A histidine just short of the C-terminus marks one edge of this binding site on a bacterial restriction endonuclease. Beside it lie hydrophobic strand residues and a helix bearing both acidic and basic side chains. The binder is a nanobody.

Target sequence: MKKEWDKTQDWFWEGNIQEKIANYMEITEGFKVTEKANTESKKQGPDIKGEKDGKYRIVAIKGYPSDKYTANFPGGKKGEKKRTNPNTQARHWFSEALVEILLRKCSDPNIEIALGFPYFKVYENLVERITWLRSKVGISCYFVKEAGEVIYLHSD

Starting nanobody: QVQLVESGGGLVQAGGSLRLACIASGRTRNVYVMAWFRQAPGKEREFVAAIKPYFGSTYYGESVKGRFTISRDNAKNTVYLQMNRLKPEDTAVYFCAAKRSLSVRNLSPSEFDFWGQGTQVTVSS

Structure prediction before any mutation:
Amino acid sequence: MKKEWDKTQDWFWEGNIQEKIANYMEITEGFKVTEKANTESKKQGPDIKGEKDGKYRIVAIKGYPSDKYTANFPGGKKGEKKRTNPNTQARHWFSEALVEILLRKCSDPNIEIALGFPYFKVYENLVERITWLRSKVGISCYFVKEAGEVIYLHSD
Amino acid sequence: QVQLVESGGGLVQAGGSLRLACIASGRTRNVYVMAWFRQAPGKEREFVAAIKPYFGSTYYGESVKGRFTISRDNAKNTVYLQMNRLKPEDTAVYFCAAKRSLSVRNLSPSEFDFWGQGTQVTVSS
């Protein structure tokens, strides 16, 4: 039987990216992950919060937009190919994640802040373009490759 | 705090091949771009090729596209430059360079934080 497309099967779906980064934080970096947001609820809050040696790290995570609709609505049906460029939506998602971690840092200057994304050229380019900001504020970044490898970019 | 050591230079006839290696040591985990530059006598350093070791992205100068290939072996902290179909105008000292910034929008020598001592490549007619 052919299986209908479902966004959670895409390796770049936000929930899959969150899982990979949380595992990396625990297994490789030694954090105790104390919070993970429900990626389907769209509620505000940290996607991941981890603790290590008395310090907290907040990671704001976005997936990569599907080029297919996820629900029926006037402009298209579930599973149909979208007419808009996914990179346009990805730029909006990047901006949302960046603002989120900056506001959290402003509220608690002692936390560490990070971004997390699937590895796509648009996200690599945006992270590169904010190199000065990342260095001055202390913003690290996780990239998840399709095969599951996690790349950690230090802020310093 | 990052040291770069080049090897593999030498004398080769036109049309031949050489493979350069650059071994990085020290605090290398934050090195996000590695590159090769070259300098012929009386000329400024010229960009040859760059790689983002962790992402695999590669970048080439126009004069070497299709002839040179940059690659990496992250387990050995080594970047390679495979040089094929060498021409006399490829004769130069080849330098390995590295930087902590991910940016490749400006690949001038001034943007690189760490440099090797260079290795001579001489291509005879």
């Amino acid at each position: 039987m052919k299986k209908e497309w479902d966004k959670t099967q895409d390796w770049f779906w936000e929930g899959n990216i969150q899982e990979k980064i949380a595992n990396y934080m625990e297994i490789t970096e030694g954090f105790k992950v104390t919070e993970k947001a429900n990626t389907e609820s769209k509620k505000q809050g940290p996607d991941i919060k981890g603790e290590k040696d008395g310090k907290y790290r907040i990671v704001a995570i976005k997936g990569y937009p599907s080029d297919k609709y996820t629900a029926n609505f006037p402009g298209g049906k579930k599973g149909e190919k979208k007419r808009t460029n996914p990179n346009t939506q990805a730029r909006h998602w990047f901006s949302e994640a960046l603002v989120e971690i900056l506001l959290r840092k402003c509220s608690d200057p002692n936390i560490e802040i990070a971004l997390g994304f699937p590895y796509f050229k648009v996200y690599e380019n945006l992270v590169e373009r904010i190199t000065w900001l990342r260095s001055k504020v202390g913003i690290s970044c996780y990239f998840v490759k399709e095969a599951g490898e996690v790349i950690y970019l230090h802020s310093d | 705090q990052v040291q770069l050591v080049e090897s593999g230079g030498g004398l080769v006839q036109a049309g031949g091949s050489l493979r350069l290696a650059c071994i990085a040591s020290g605090r290398t985990r934050n090195v996000y771009v590695m590159a090769w530059f070259r300098q012929a006598p009386g000329k400024e350093r010229e960009f040859v090729a760059a790689i983002k070791p962790y992402f695999g992205s590669t970048y080439y100068g126009e004069s070497v596209k299709g002839r040179f290939t940059i690659s990496r072996d992250n387990a050995k902290n080594t970047v390679y430059l495979q040089m094929n179909r060498l021409k006399p105008e490829d004769t130069a000292v080849y330098f390995c360079a590295a930087k902590r910034s991910l940016s490749v929008r400006n690949l001038s020598p001034s943007e690189f934080d760490f440099w090797g001592q260079g290795t001579q490549v001489t291509v005879s007619s």

Residues are numbered sequentially along each chain, not by an antibody scheme. All structures and binding effects here come from computation rather than experiment.

## Round 1: Arginines in CDR1 and CDR3

Arg29→Met/Arg105→Tyr replaces two binder arginines: the first grazes the target's His154, and the second rests against the target's like-charged Arg129. What the pair produces is weaker predicted binding, so the starting design remains the parent sequence. The variant cannot be placed reliably on the target, and neither swap can be blamed alone.

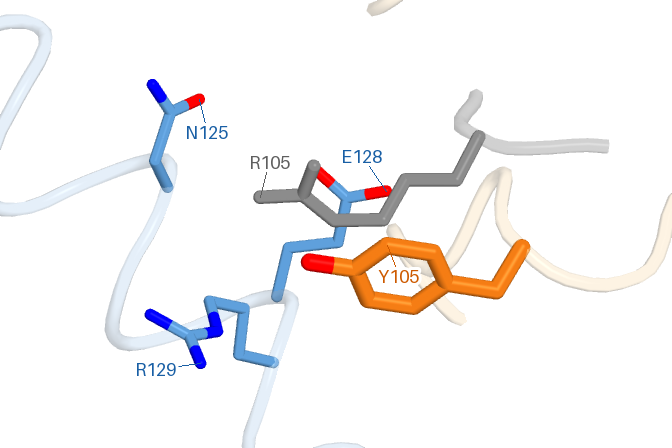
Arg105→Tyr, with the old side chain in gray, the new one in orange and target residues Asn125, Glu128 and Arg129 in blue. These views use one predicted model apiece and draw its polar contacts as dashes; the text counts only contacts that most of the models share.

## Round 2: Aspartate at position 30

Asn30→Asp alters a CDR1 amide that lies against the target's His154 and hydrogen-bonds to it. With aspartate in place, the binder is predicted to underperform the parent sequence. No dependable pose emerges, though a negative charge may be unwelcome near the target's Asp156.

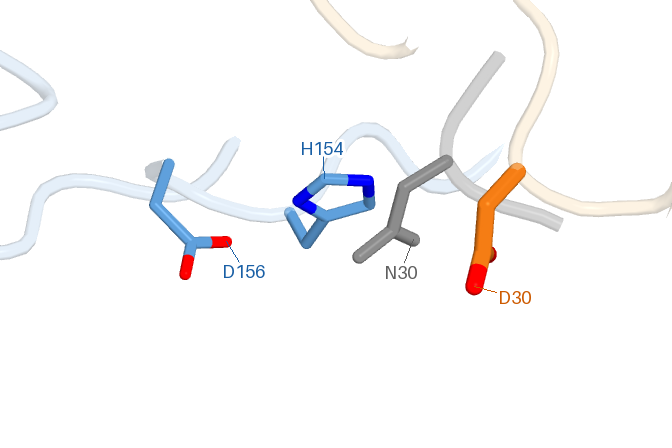
Asn30→Asp beside the target's His154 and Asp156.

## Round 3: Glycine at position 105

Arg105→Gly deletes the side chain that meets the target's Arg129. The likely effect is that binding gets weaker, and the complex is left ill defined. Removing an apparent repulsion does not help, perhaps because the arginine also supplies packing or steadies CDR3.

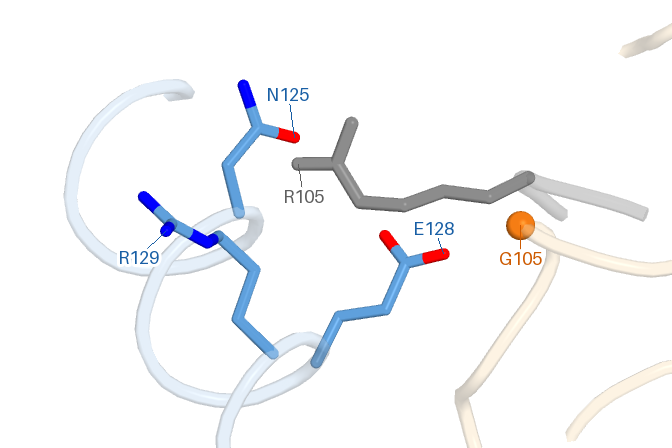
Arg105→Gly beside the target's Asn125, Glu128 and Arg129.

## Round 4: Leucine at position 55

Phe55→Leu replaces a CDR2 ring nestled against the target's Tyr119, Phe143 and Ile151. The swap produces essentially unaltered binding in the model and is not kept. Leucine retains Tyr119 and Phe143 and meets the target's Glu124, to which the binder's Ser57 now hydrogen-bonds. Binder positions 54 and 55 both lose Ile151, so gains and losses may cancel.

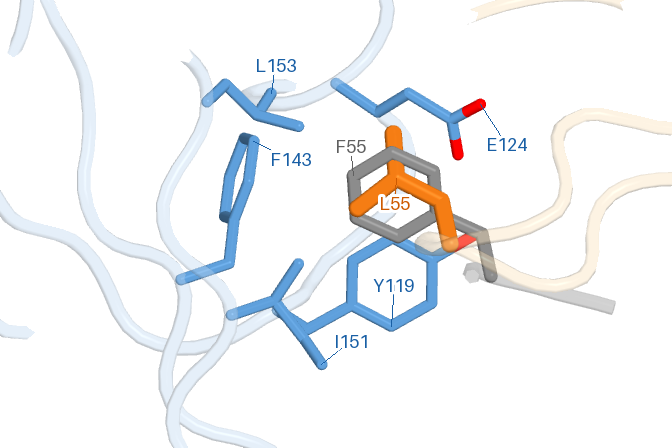
Phe55→Leu among the target's Tyr119, Glu124, Phe143, Ile151 and Leu153.

## Round 5: Tyrosine at position 29

Arg29→Tyr changes a residue that only brushes the target's His154. With tyrosine in place, the modelled binder appears to underperform the parent sequence. Its position on the target is uncertain, and so slight an original contact does not explain the loss.

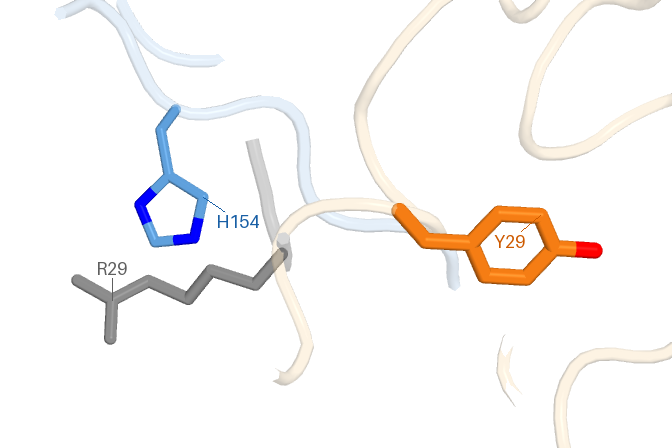
Arg29→Tyr, laid onto the parent's pose, near the target's His154.

## Round 6: Opposite charges in CDR1

Asn30→Arg/Tyr32→Glu replaces two hydrogen-bond partners of the target's His154; the tyrosine bonds to its backbone and also leans on neighbouring Leu153. The likely effect is that binding gets stronger, and the variant becomes the parent sequence.

The binder's Glu32 forms a salt bridge with the target's Arg134. Arg30 stretches along the target's His154, Ser155 and Asp156, hydrogen-bonding to Ser135 and the Ser155 backbone. It also approaches Arg134, a repulsion that Glu32 may offset. In CDR2, Tyr54 gains contact with the target's Leu153, and Phe55 with its Glu124. This round alone cannot divide the credit.

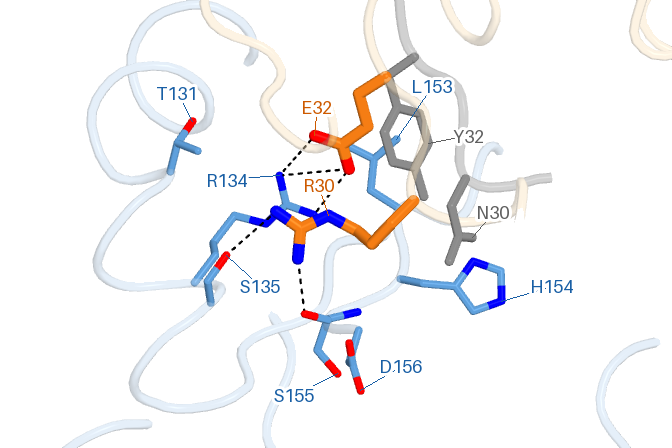
Asn30→Arg/Tyr32→Glu with the target's Thr131, Arg134, Ser135 and Leu153 through Asp156.

## Round 7: Leucine at position 30

Arg30→Leu puts a hydrocarbon where arginine bonds to the target's Ser135 and Ser155. What it produces is weaker computed binding. Leucine finds no lasting contact, and a new hydrogen bond from the binder's Ser57 to the target's Lys121 apparently cannot compensate. The position seems to need reach and hydrogen-bond donors.

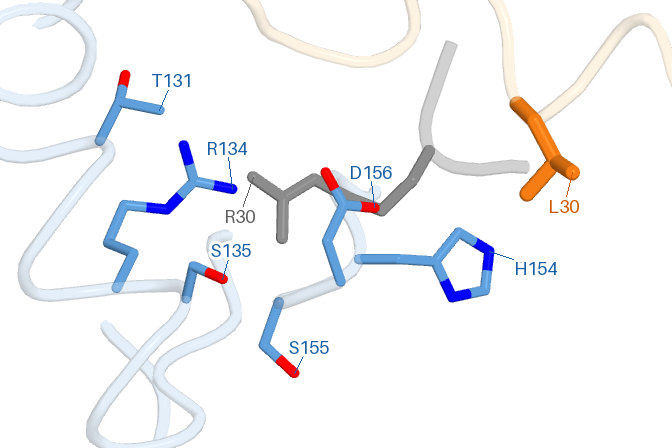
Arg30→Leu with the target's Thr131, Arg134, Ser135 and His154 through Asp156.

## Round 8: Asparagine at position 57

Ser57→Asn enlarges a CDR2 residue that skims the target's Tyr119, Lys121 and Glu124. With it in place, the binder is predicted to outbind the parent sequence, and the swap is carried forward. Asn57 itself merely grazes Tyr119. Elsewhere, the binder's Arg27 gains a salt bridge to the target's Asp156, while its Lys52 loses one to Glu128 and its Arg30 and Phe55 shed some packing. These mixed changes offer no clear explanation.

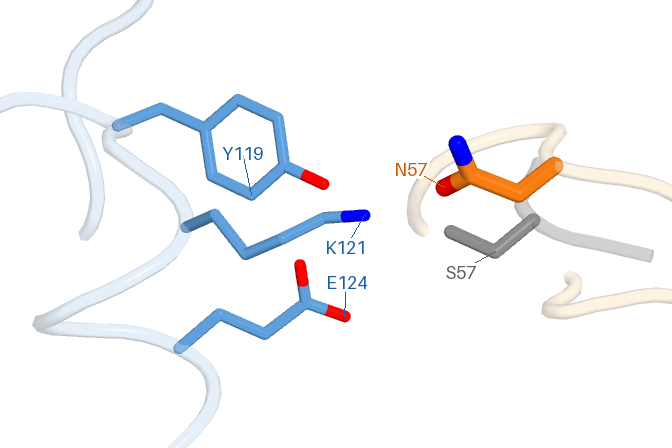
Ser57→Asn near the target's Tyr119, Lys121 and Glu124.

## Round 9: Threonines in CDR1 and CDR3

Arg29→Thr/Ser101→Thr alters an arginine that now lies on the target's His154 and bonds to its Asp156 backbone, along with a serine lightly touching its Glu128 and Thr131. The likely effect is that binding gets far weaker. No credible pose results. Losing the arginine's hold is a plausible cause, but the change at position 101 may contribute.

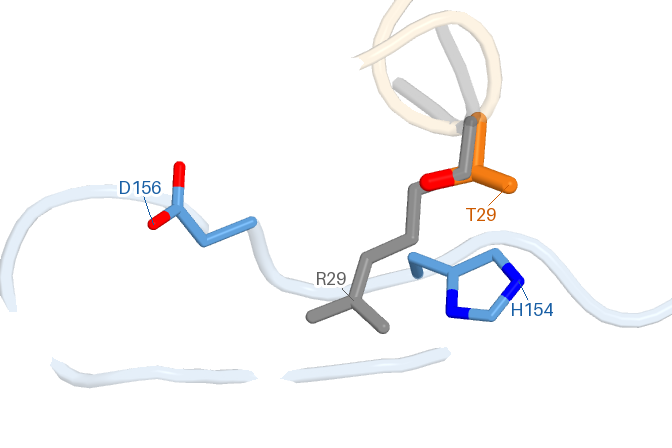
Arg29→Thr, laid onto the parent's pose, near the target's His154 and Asp156.

## Round 10: Valine at position 53

Pro53→Val changes a CDR2 residue that makes no persistent contact with the target. The swap produces tighter predicted binding and joins the parent sequence. Valine also stays off the target, so contacts do not account for the gain. Releasing proline's backbone constraint may let the neighbouring residues settle better.

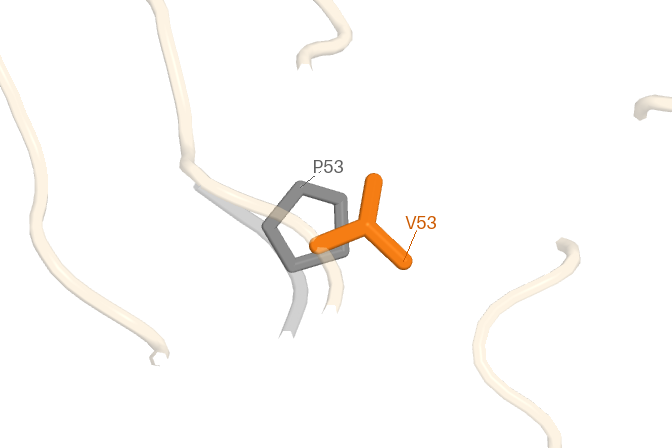
Pro53→Val, with no target residue near enough to draw.

## Round 11: Positions 55 and 102

Phe55→Asn/Leu102→Pro replaces the ring covering the target's Tyr119, Phe143, Ile151 and Leu153, and a CDR3 leucine set against its Glu128 and Leu153. With both in place, the binder is expected to fall far short of the parent sequence. The new contacts cannot be assigned. A polar amide probably suits the hydrophobic patch poorly, and proline may distort CDR3, but the two effects are not separated.

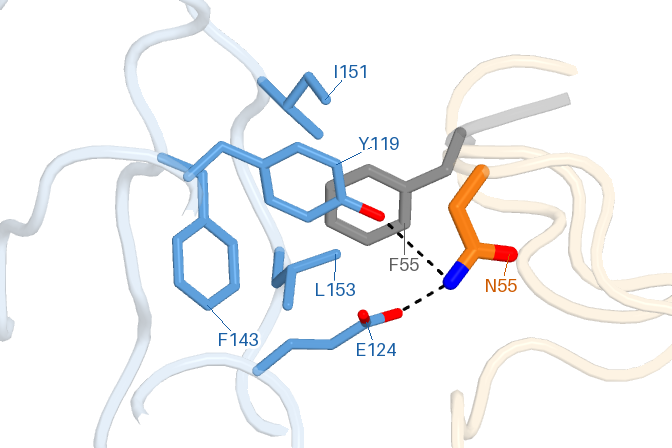
Phe55→Asn among the target's Tyr119, Glu124, Phe143, Ile151 and Leu153.

## Round 12: Glycine at position 30

Arg30→Gly removes a side chain that now hydrogen-bonds to the target's Ser135 and the backbones of Thr131 and Ser155, while pressing against Arg134 and Asp156. The likely effect is that binding gets much weaker. The variant has no well-defined pose, consistent with arginine tying the target's helix and tail to CDR1.

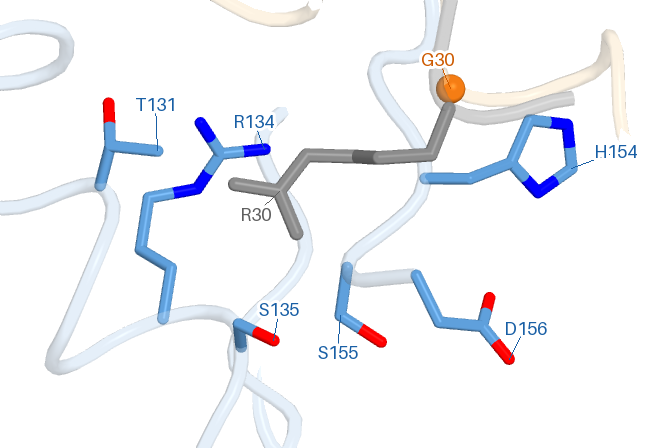
Arg30→Gly with the target's Thr131, Arg134, Ser135 and His154 through Asp156.

## Round 13: Leucine at position 57

Asn57→Leu replaces an amide in glancing contact with the target's Tyr119. What it produces is about the same predicted binding, and asparagine stays. Leucine only brushes Tyr119 and Glu124, and the bridge from the binder's Arg27 to the target's Asp156 disappears. Neither that bridge nor the amide seems essential.

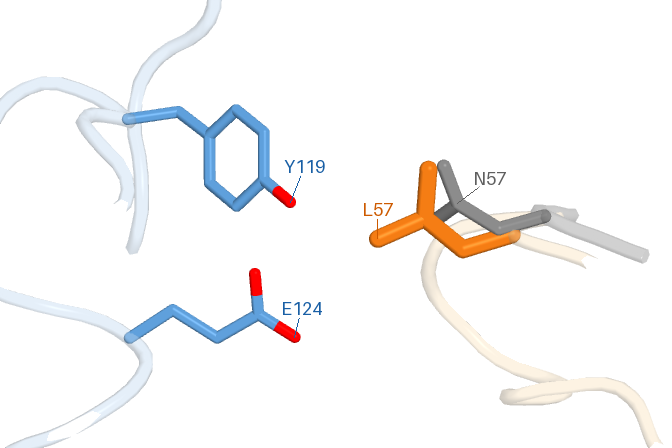
Asn57→Leu near the target's Tyr119 and Glu124.

## Round 14: Tyrosine at position 32

Glu32→Tyr restores the starting residue in place of the acid paired with the target's Arg134. With tyrosine back, the binder is predicted to underperform the parent sequence. The ring scarcely reaches Arg134, Leu153 or His154, and the binder's Arg30 loses its Thr131 bond and its packing against Arg134. New hydrogen bonds elsewhere do not make up the difference, suggesting that glutamate both supplies a salt bridge and helps seat Arg30.

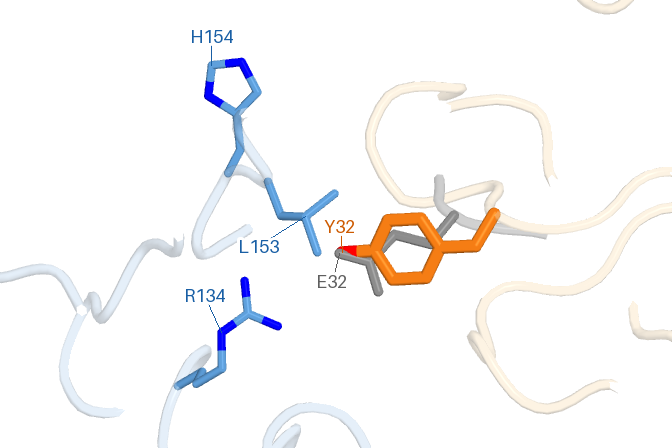
Glu32→Tyr beside the target's Arg134, Leu153 and His154.

## Round 15: Histidines in CDR1 and CDR2

Arg27→His/Lys52→His replaces the salt-bridge partners of the target's Asp156 and Glu124, respectively. The likely effect is that binding gets far weaker. No trustworthy pose is found. Histidine, shorter and mostly neutral, probably sustains neither bridge, though each swap's share is unknown.

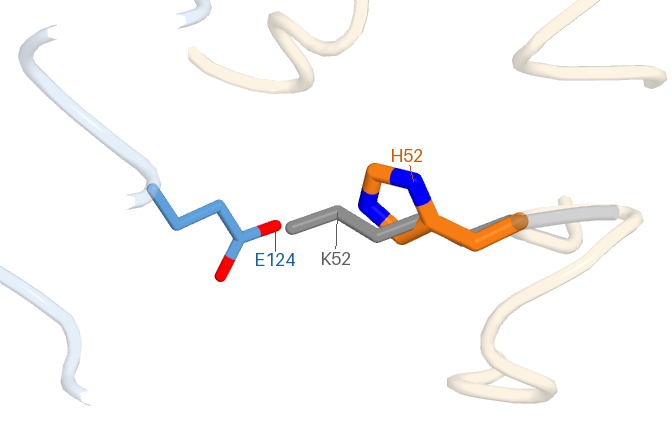
Lys52→His, laid onto the parent's pose, near the target's Glu124.

## What the target wants

The best design carries Asn30→Arg/Tyr32→Glu/Pro53→Val/Ser57→Asn. It is predicted to bind far better than the starting nanobody, with moderate confidence in the modelled interface.

Final nanobody: QVQLVESGGGLVQAGGSLRLACIASGRTRRVEVMAWFRQAPGKEREFVAAIKVYFGNTYYGESVKGRFTISRDNAKNTVYLQMNRLKPEDTAVYFCAAKRSLSVRNLSPSEFDFWGQGTQVTVSS

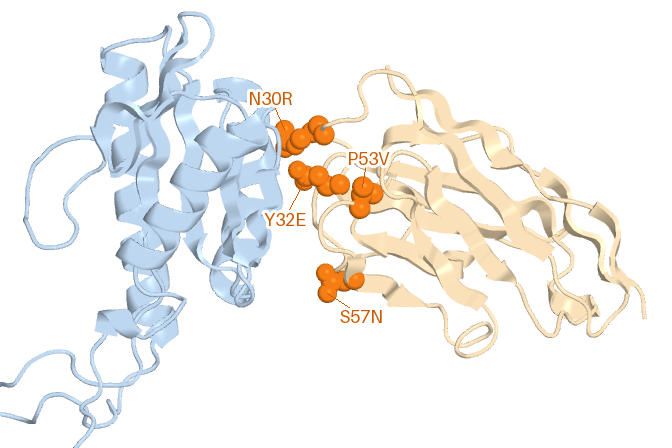
The final complex, with the target in pale blue, the binder in pale orange and the side chains that differ from the start as orange spheres.

The predictions favor a charged CDR1 spanning the target's helix and C-terminal tail. Binder position 30 does best with arginine, a long hydrogen-bond donor, and position 32 with an acid facing the target's Arg134. Arginines at binder positions 27, 29 and 100 all engage the terminal Asp156.

In CDR2, they favor lysine at 52 opposite the target's Glu124, and phenylalanine or leucine at 55 on the hydrophobic patch around its Tyr119 and Phe143. Valine at 53 and asparagine at 57 help for less evident reasons, with leucine serving about as well at 57. In CDR3, Leu102 and Ser103 meet the target's Glu128.

They disfavor shortening Arg30, giving up Glu32, or replacing Arg29 or Arg105, even where the visible contacts look slight or repulsive. On the evidence of paired swaps only, they also argue against histidines at 27 and 52, and against a polar residue at 55 combined with proline at 102.